The binder covers a surface made mostly of β-strands and their connecting loops on the PhnA protein from Hyphomicrobiales. This surface offers a mixture of hydrophobic side chains, polar groups and exposed backbone. All structures and effects on binding described here come from computational prediction, not from experiment.

Target sequence, possibly a single domain of the protein: MPTVENERINARSDGGTTHIVIETQNIIETRMLDGSVSRTKGLKSLRLQNGAAVNHIDDDTFKIVQTDEIIRRVK

Starting design, a helical minibinder of 94 residues: SVVLKAIEKELKKAVPKLSKENKKQLREFARDRLKAHGGGKHKATAEDVKYLAADLVEWFRNNGLDVKRLRRALKSMKPKDVAGVARIIIELAN

The predicted pose of the binder on its target:
């Protein structure tokens, strides 16, 4: 299943540690009866550069799943 | 259906653990699946089943959830079940 990288997000913990969060999105391709291909957006995944899973809390707030560490978007 | 009940049982365990933002994404995903398949007017293909199951399992795993039972339940999903699964997701992620 195709995936695309949407964004790289700079984020920082309260302790000052900087992380890069990578957002990817799956693309669902469906062959229609007329032979055309419909492409729709799948679910998004967030990961650190090291591959660690990240949960979306709100637009600017994320949580590293493994450690429960909260990190926040920086400019 | 036995398949839908099994899937629903596992989703009832997993969905409440999601953040509000993740529930919102999941609802939108499910609505898009219903739209793509005409709200049940056009049957899903075998390919649709593969993508739906894979996308859900991977997504829940990436959100830190144990997906072993959910993956097993989704292996039994047939094209006719896709709209039902999408409706269950929408209700649970409300």
């Amino acid at each position: 299943m195709p995936t695309v990288e949407n964004e790289r997000i700079n984020a920082r913990s309260d302790g000052g540690t900087t992380h890069i969060v990578i957002e990817t999105q799956n693309i669902i391709e469906t062959r229609m009866l007329d032979g055309s291909v419909s492409r729709t957006k799948g679910l998004k995944s967030l990961r650190l550069q090291n591959g660690a899973a990240v949960n979306h809390i709100d637009d600017d707030t994320f949580k590293i799943v493994q450690t429960d560490e909260i990190i926040r978007r920086v400019k | 259906s036995v398949v839908l009940k099994a899937i629903e049982k596992e989703l009832k365990k997993a969905v409440p653990k999601l953040s509000k933002e993740n529930k919102k994404q999941l609802r939108e995903f499910a609505r898009d699946r219903l739209k793509a398949h005409g709200g049940g007017k056009h049957k899903a293909t075998a390919e649709d089943v593969k993508y739906l199951a894979a996308d859900l399992v991977e997504w829940f795993r990436n959100n830190g959830l144990d997906v072993k039972r959910l993956r097993r339940a989704l292996k039994s999903m047939k094209p006719k079940d896709v709209a039902g699964v999408a409706r269950i997701i929408i209700e649970l992620a409300n």

The binder initially meets the target mainly through its second and third helices. Its Gln25, Phe29, Asp55 and Trp59 gather around target Leu43, while its Ser19, Glu21 and Asn63 lie along the target strand from Asn55 to Ile57. Each design is made from, and compared with, the best one so far, called the baseline. All replacements are in the binder.

## Design 1: Q25N

Q25N, in helix 2, is predicted to strengthen binding greatly and becomes the baseline. Gln25 packs against target Leu43 and Lys44 and hydrogen bonds to the Lys44 backbone. Asparagine, one carbon shorter, keeps both contacts with Lys44 but leaves Leu43. Elsewhere, binder Asn62 gains contact with target Ala53, while binder Asp55 and Glu58 lose interactions. The shorter amide may make its backbone bond with less flexibility to give up, although the contacts alone do not explain so large a gain.

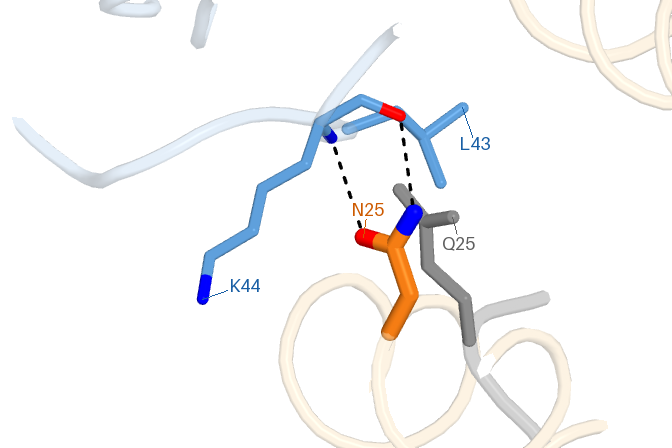
Q25N beside target Leu43 and Lys44, with the old side chain in gray, the new one in orange and target residues in blue. The close-ups each come from a single predicted structure, whose polar contacts are dashed; the text goes by what most predictions agree on, which may be fewer bonds.

## Design 2: E28L and F29L

With E28L and F29L, both in helix 2, computed binding goes down sharply. In the baseline, Glu28 only grazes target Lys44, whereas Phe29 lies against target Ile28, Gly42 and Leu43. The variant has no reliably predicted binding position, so its contacts cannot be read. Leucine may fill the space of the ring poorly, but the two replacements cannot be separated.

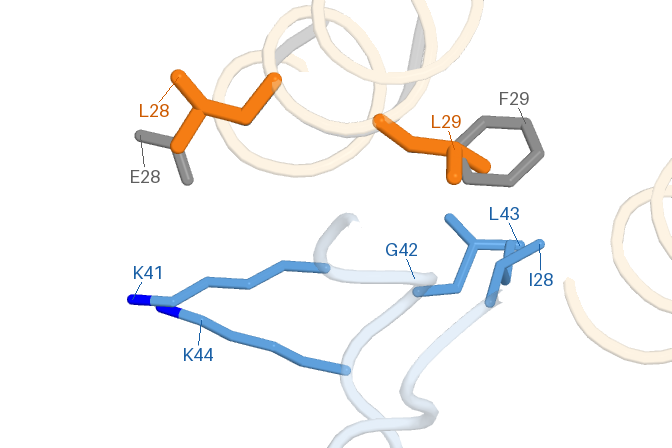
E28L and F29L laid onto the baseline pose, near target Ile28 and Lys41 through Lys44.

## Design 3: R33Q and N63Q

R33Q in helix 2 and N63Q in helix 3 leave predicted binding about the same, and neither is kept here. Arg33 contacts target Ile28 and hydrogen bonds to target Thr40, and Asn63 holds target Asn55 through packing and a backbone hydrogen bond. Both glutamines make only marginal contact. New interactions of binder Leu26 and Asp55 around target Leu43 may offset these losses.

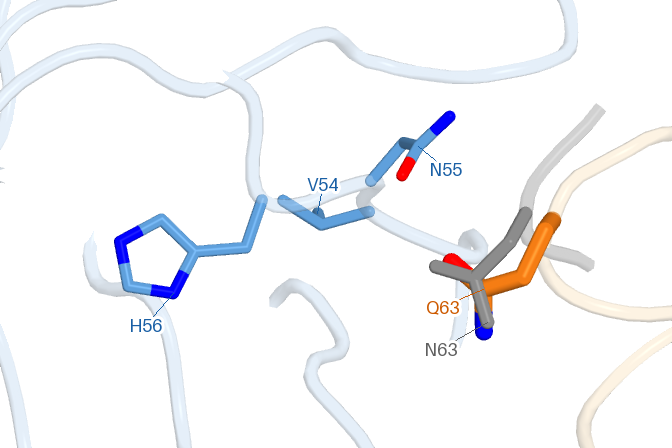
N63Q beside target Val54, Asn55 and His56.

## Design 4: H42E and N62P

The design carrying H42E and N62P ranks far below the baseline in predicted binding. His42, in a binder loop, originally rests on target Met32, and Asn62, in helix 3, on target Ala53. No dependable complex is predicted for the variant. Proline lacks the backbone NH that a helix uses, and glutamate brings a charge next to methionine, so either could be responsible.

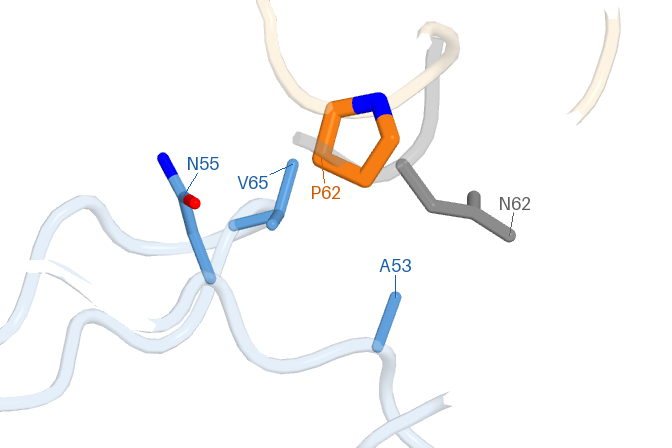
N62P laid onto the baseline pose, near target Ala53, Asn55 and Val65.

## Design 5: E21D and R33H

E21D and R33H, in helix 2, are predicted to weaken binding substantially. Asp21 keeps the contact of Glu21 with target His56 and adds a hydrogen bond to the backbone of target Asp59, but it loses target Asp58 and stays close to the like charge of Asp59. His33 touches target Thr40 without the hydrogen bond that arginine makes. Binder Ser19 also releases target His56 and Ile57, which suggests that this end of the interface loosens.

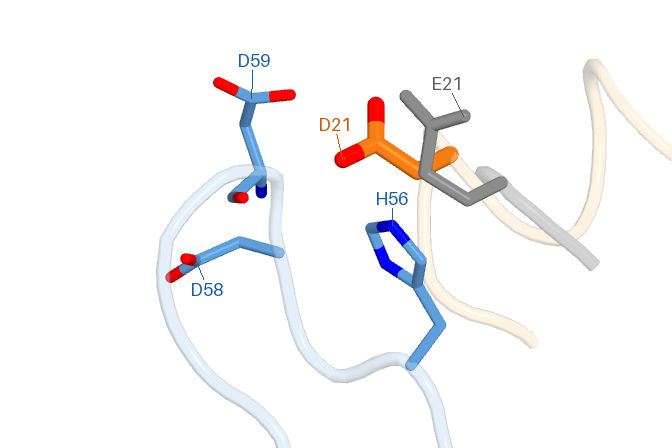
E21D beside target His56, Asp58 and Asp59.

## Design 6: F29L and K41F

Computed binding falls steeply with F29L and K41F. Leu29 still reaches target Gly42 and Leu43, but not Ile28. In the binder loop, Lys41 shares a backbone-to-backbone hydrogen bond with target Leu33, whereas Phe41 has no consistent contact. Because that bond does not use the side chain, its loss suggests a shifted loop. F29L has now appeared in two large losses, though never alone.

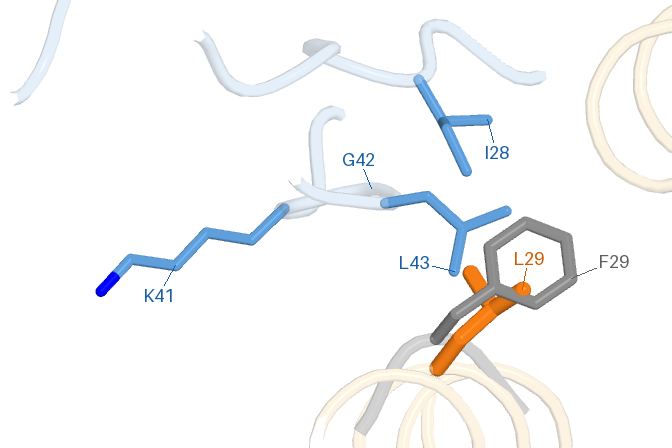
F29L beside target Ile28, Lys41, Gly42 and Leu43.

## Design 7: T45N

T45N, in the loop before helix 3, scores below the baseline for predicted binding. Neither side chain contacts the target steadily, and the only contact lost is between binder Glu21 and target Asp58. The contacts do not explain the result, though the β-branched threonine may help shape the loop.

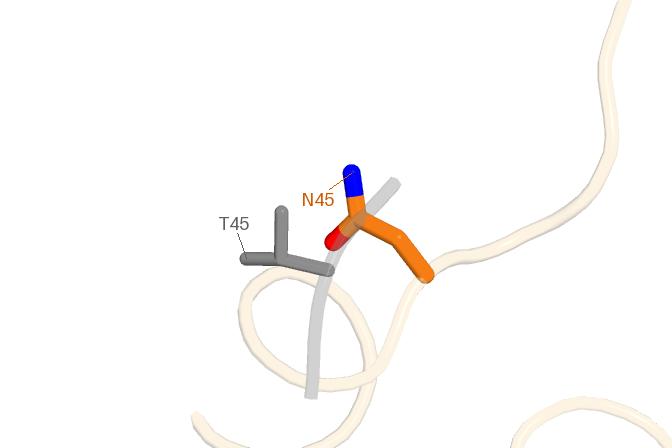
T45N, with no target residue near enough to be drawn.

## Design 8: W59F

W59F, in helix 3, is predicted to weaken binding greatly. Trp59 both packs against target Leu43 and hydrogen bonds to the backbone of target Lys44. Phenylalanine preserves the packing but has no ring NH to donate. With no other replacement present, the result points to that hydrogen bond, perhaps along with the larger indole surface, as a major contribution.

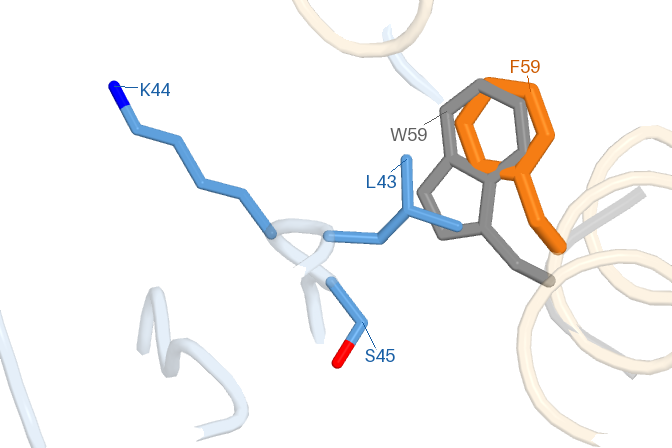
W59F beside target Leu43, Lys44 and Ser45.

## Design 9: R33Q and D48L

Computed binding goes up with R33Q and D48L, and both enter the baseline. Gln33 gives up the contact of arginine with target Ile28 but retains the hydrogen bond to target Thr40. In helix 3, Asp48 has no stable partner, whereas Leu48 packs against target Thr30, whose methyl group suits a nonpolar neighbor. Binder His37 also gains a hydrogen bond to target Ser38. The added packing is a plausible source of the gain, but D48L is not tested alone.

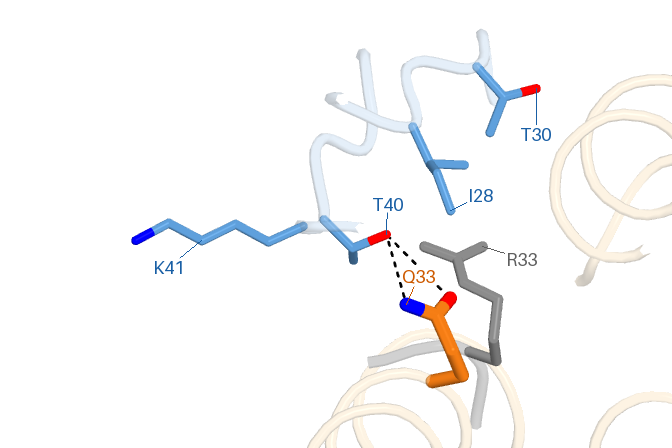
R33Q beside target Ile28, Thr30, Thr40 and Lys41.

## Design 10: A36M and N63D

A36M and N63D together rank lower than the baseline in predicted binding. In helix 2, methionine turns the faint contact of Ala36 with target Thr40 into full packing. Asp63 hydrogen bonds to target Asn55, where Asn63 simply packs. However, the bond between binder His37 and target Ser38 disappears. The bulkier methionine may displace its neighbor, or the new charge may be costly to shield from water.

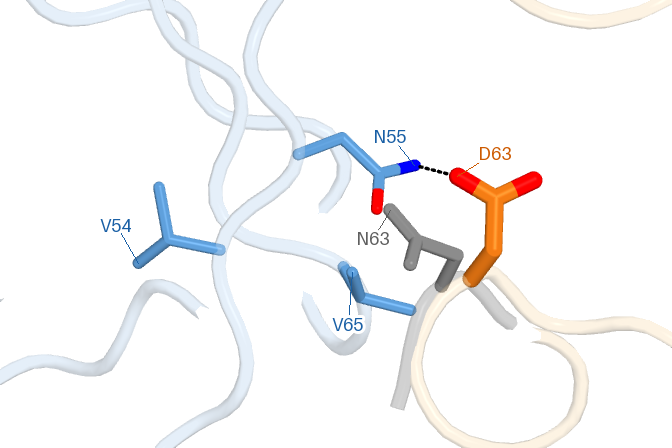
N63D beside target Val54, Asn55 and Val65.

## Design 11: N25D and N63D

Combining N25D with N63D is predicted to weaken binding severely. Asp25 loses the hydrogen bond of Asn25 to the backbone of target Lys44 and only brushes Leu43 and Lys44, while Asp63 hardly reaches target Asn55. Aspartate matches asparagine in size but cannot donate a hydrogen bond to a backbone carbonyl. This probably contributes to the decline, although N63D may share in it.

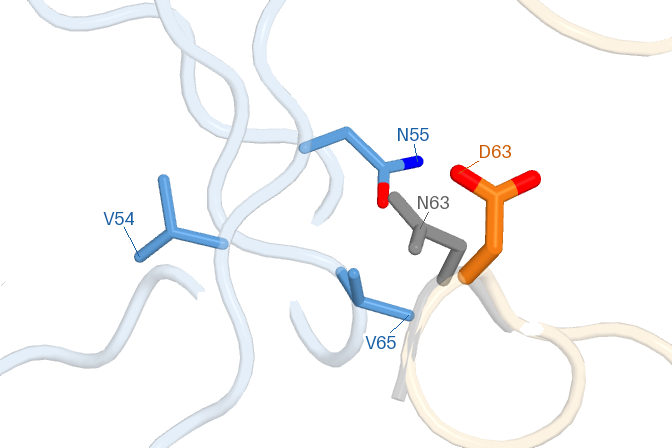
N63D and the neighboring target residues Val54, Asn55 and Val65.

## Design 12: N22D and N63Q

N22D with N63Q scores above the baseline for predicted binding, and both are carried forward. Position 22, in helix 2, remains at the fringe of target Asn55 and His56. Gln63 replaces packing on target Asn55 with a hydrogen bond, and binder His37 gains contact with target Met32. The longer neutral amide may reach its partner better, but it makes no such bond in design 3, so any benefit seems to depend on its surroundings.

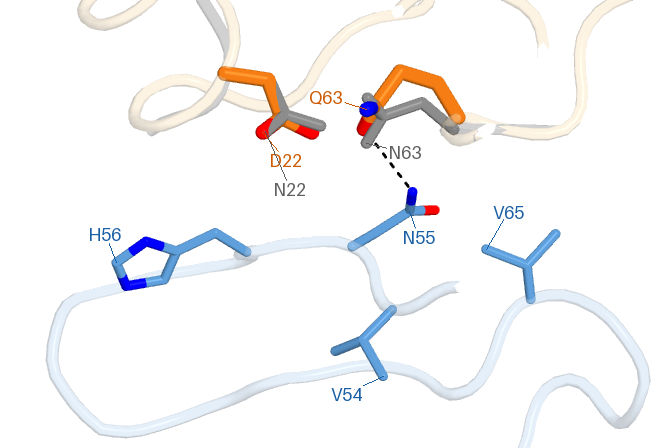
N22D and N63Q beside target Val54, Asn55, His56 and Val65.

## Design 13: E28Q

E28Q leaves computed binding essentially unchanged and is not adopted. Glu28 makes only glancing contact with target Lys44, and Gln28 makes no lasting contact. The negative charge on this part of helix 2 appears to contribute little, despite the nearby lysine.

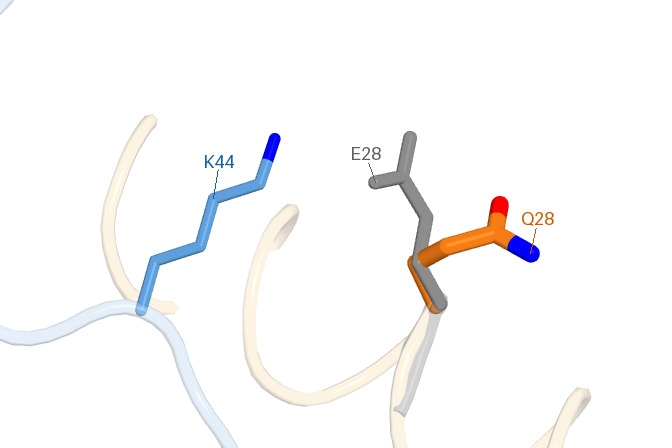
E28Q beside target Lys44.

## Design 14: E58D

E58D, in helix 3, ranks level with the baseline in predicted binding and is set aside. The shorter aspartate loses the hydrogen bond of Glu58 to target Asn26. Meanwhile, binder Asn62 gains contacts with target Leu46 and Ala53, and binder Gln63 makes a backbone hydrogen bond to target Asn55. The lost bond is apparently either minor or compensated.

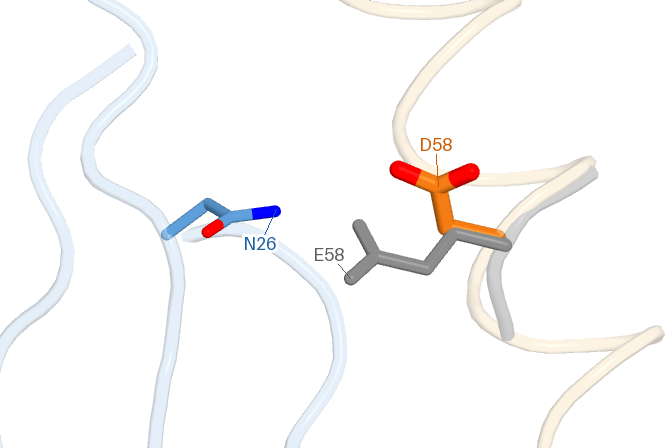
E58D beside target Asn26.

## Design 15: L56I

L56I, also in helix 3, makes no appreciable difference to predicted binding, so the baseline stands. Both isomers lie at the edge of contact with target Leu43, which may explain the tolerance. Binder Glu21 loses contact with target Ile57, and binder Gln63 loses its bond to target Asn55, without evident cost.

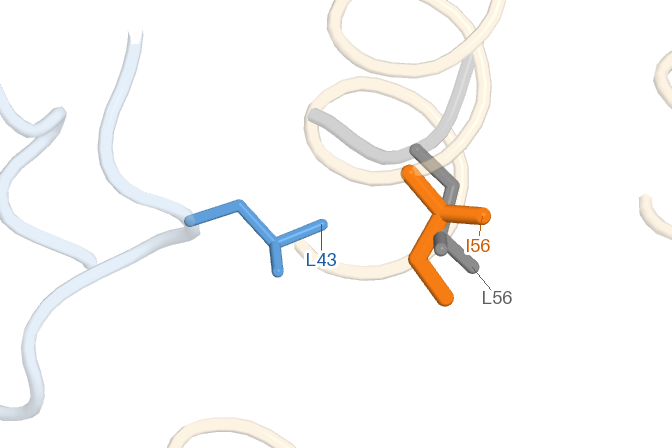
L56I beside target Leu43.

## Design 16: E21Q and W59Q

With E21Q and W59Q, computed binding goes down by a wide margin. Glu21 spans target His56, Ile57 and Asp58, whereas Gln21 touches only His56. Gln59 still packs against target Leu43 but, despite having a donor group, misses the Lys44 backbone. Binder His37 and Thr45 also lose their target contacts. The result resembles W59F and suggests that the indole positions its donor particularly well, though E21Q may contribute.

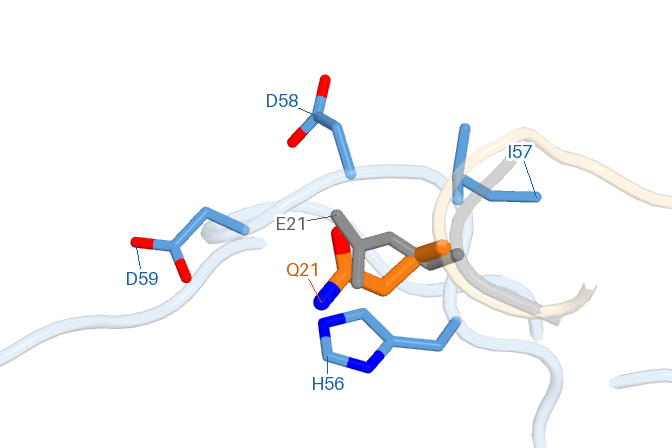
E21Q beside target His56, Ile57, Asp58 and Asp59.

## Design 17: E21L and F29N

E21L and F29N score about the same as the baseline for predicted binding and are not retained. Leu21 keeps contact with target His56 and Asp58 but not Ile57. Phe29 packs against target Gly42 and Leu43, whereas Asn29 keeps Leu43 and hydrogen bonds to the backbone of target Lys41 and Gly42. In this pairing, neither the charge at position 21 nor the ring at position 29 is essential. Backbone bonds may substitute for aromatic packing, an option that leucine at position 29 lacks.

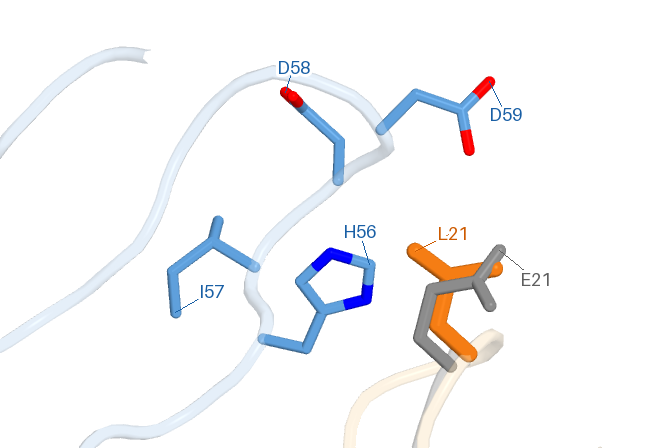
E21L beside target His56, Ile57, Asp58 and Asp59.

## The final design

The best design overall is design 12, which carries N22D, Q25N, R33Q, D48L and N63Q. It ranks far above the starting design in predicted binding, and its interface is modelled with confidence.

Final sequence: SVVLKAIEKELKKAVPKLSKEDKKNLREFARDQLKAHGGGKHKATAELVKYLAADLVEWFRNQGLDVKRLRRALKSMKPKDVAGVARIIIELAN

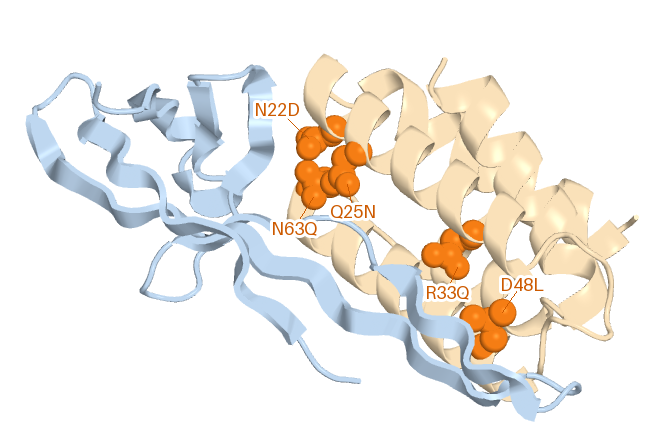
The final complex, with the target in pale blue, the binder in pale orange and side chains that differ from the start as orange spheres.

## What the target wants from a binder

The predictions favor a binder that covers target Leu43 and places hydrogen bond donors against the backbone of target Lys44. The clearest preferences, each supported by a single replacement, are tryptophan over phenylalanine at binder position 59 and asparagine over glutamine at position 25. Binder Leu26, Phe29 and Asp55 complete this center. Position 29 appears to need either a broad ring or an amide that reaches the target backbone.

Around the center, the favored binder has Gln33 bonded to target Thr40, a nonpolar Leu48 on target Thr30 and a neutral Gln63 at target Asn55, although these replacements improve computed binding only in pairs. Binder Ser19 and Glu21 hold the strand around target His56, and binder His37 and Thr45 cover target Met32. Binder positions 28, 56 and 58 tolerate the conservative replacements tried.

The predictions argue against losing the backbone hydrogen bonds at binder positions 25 and 59, and against asparagine at position 45. With less certainty, because each is tested only alongside another replacement, they also disfavor leucine at position 29, proline at position 62 and aspartate at position 63.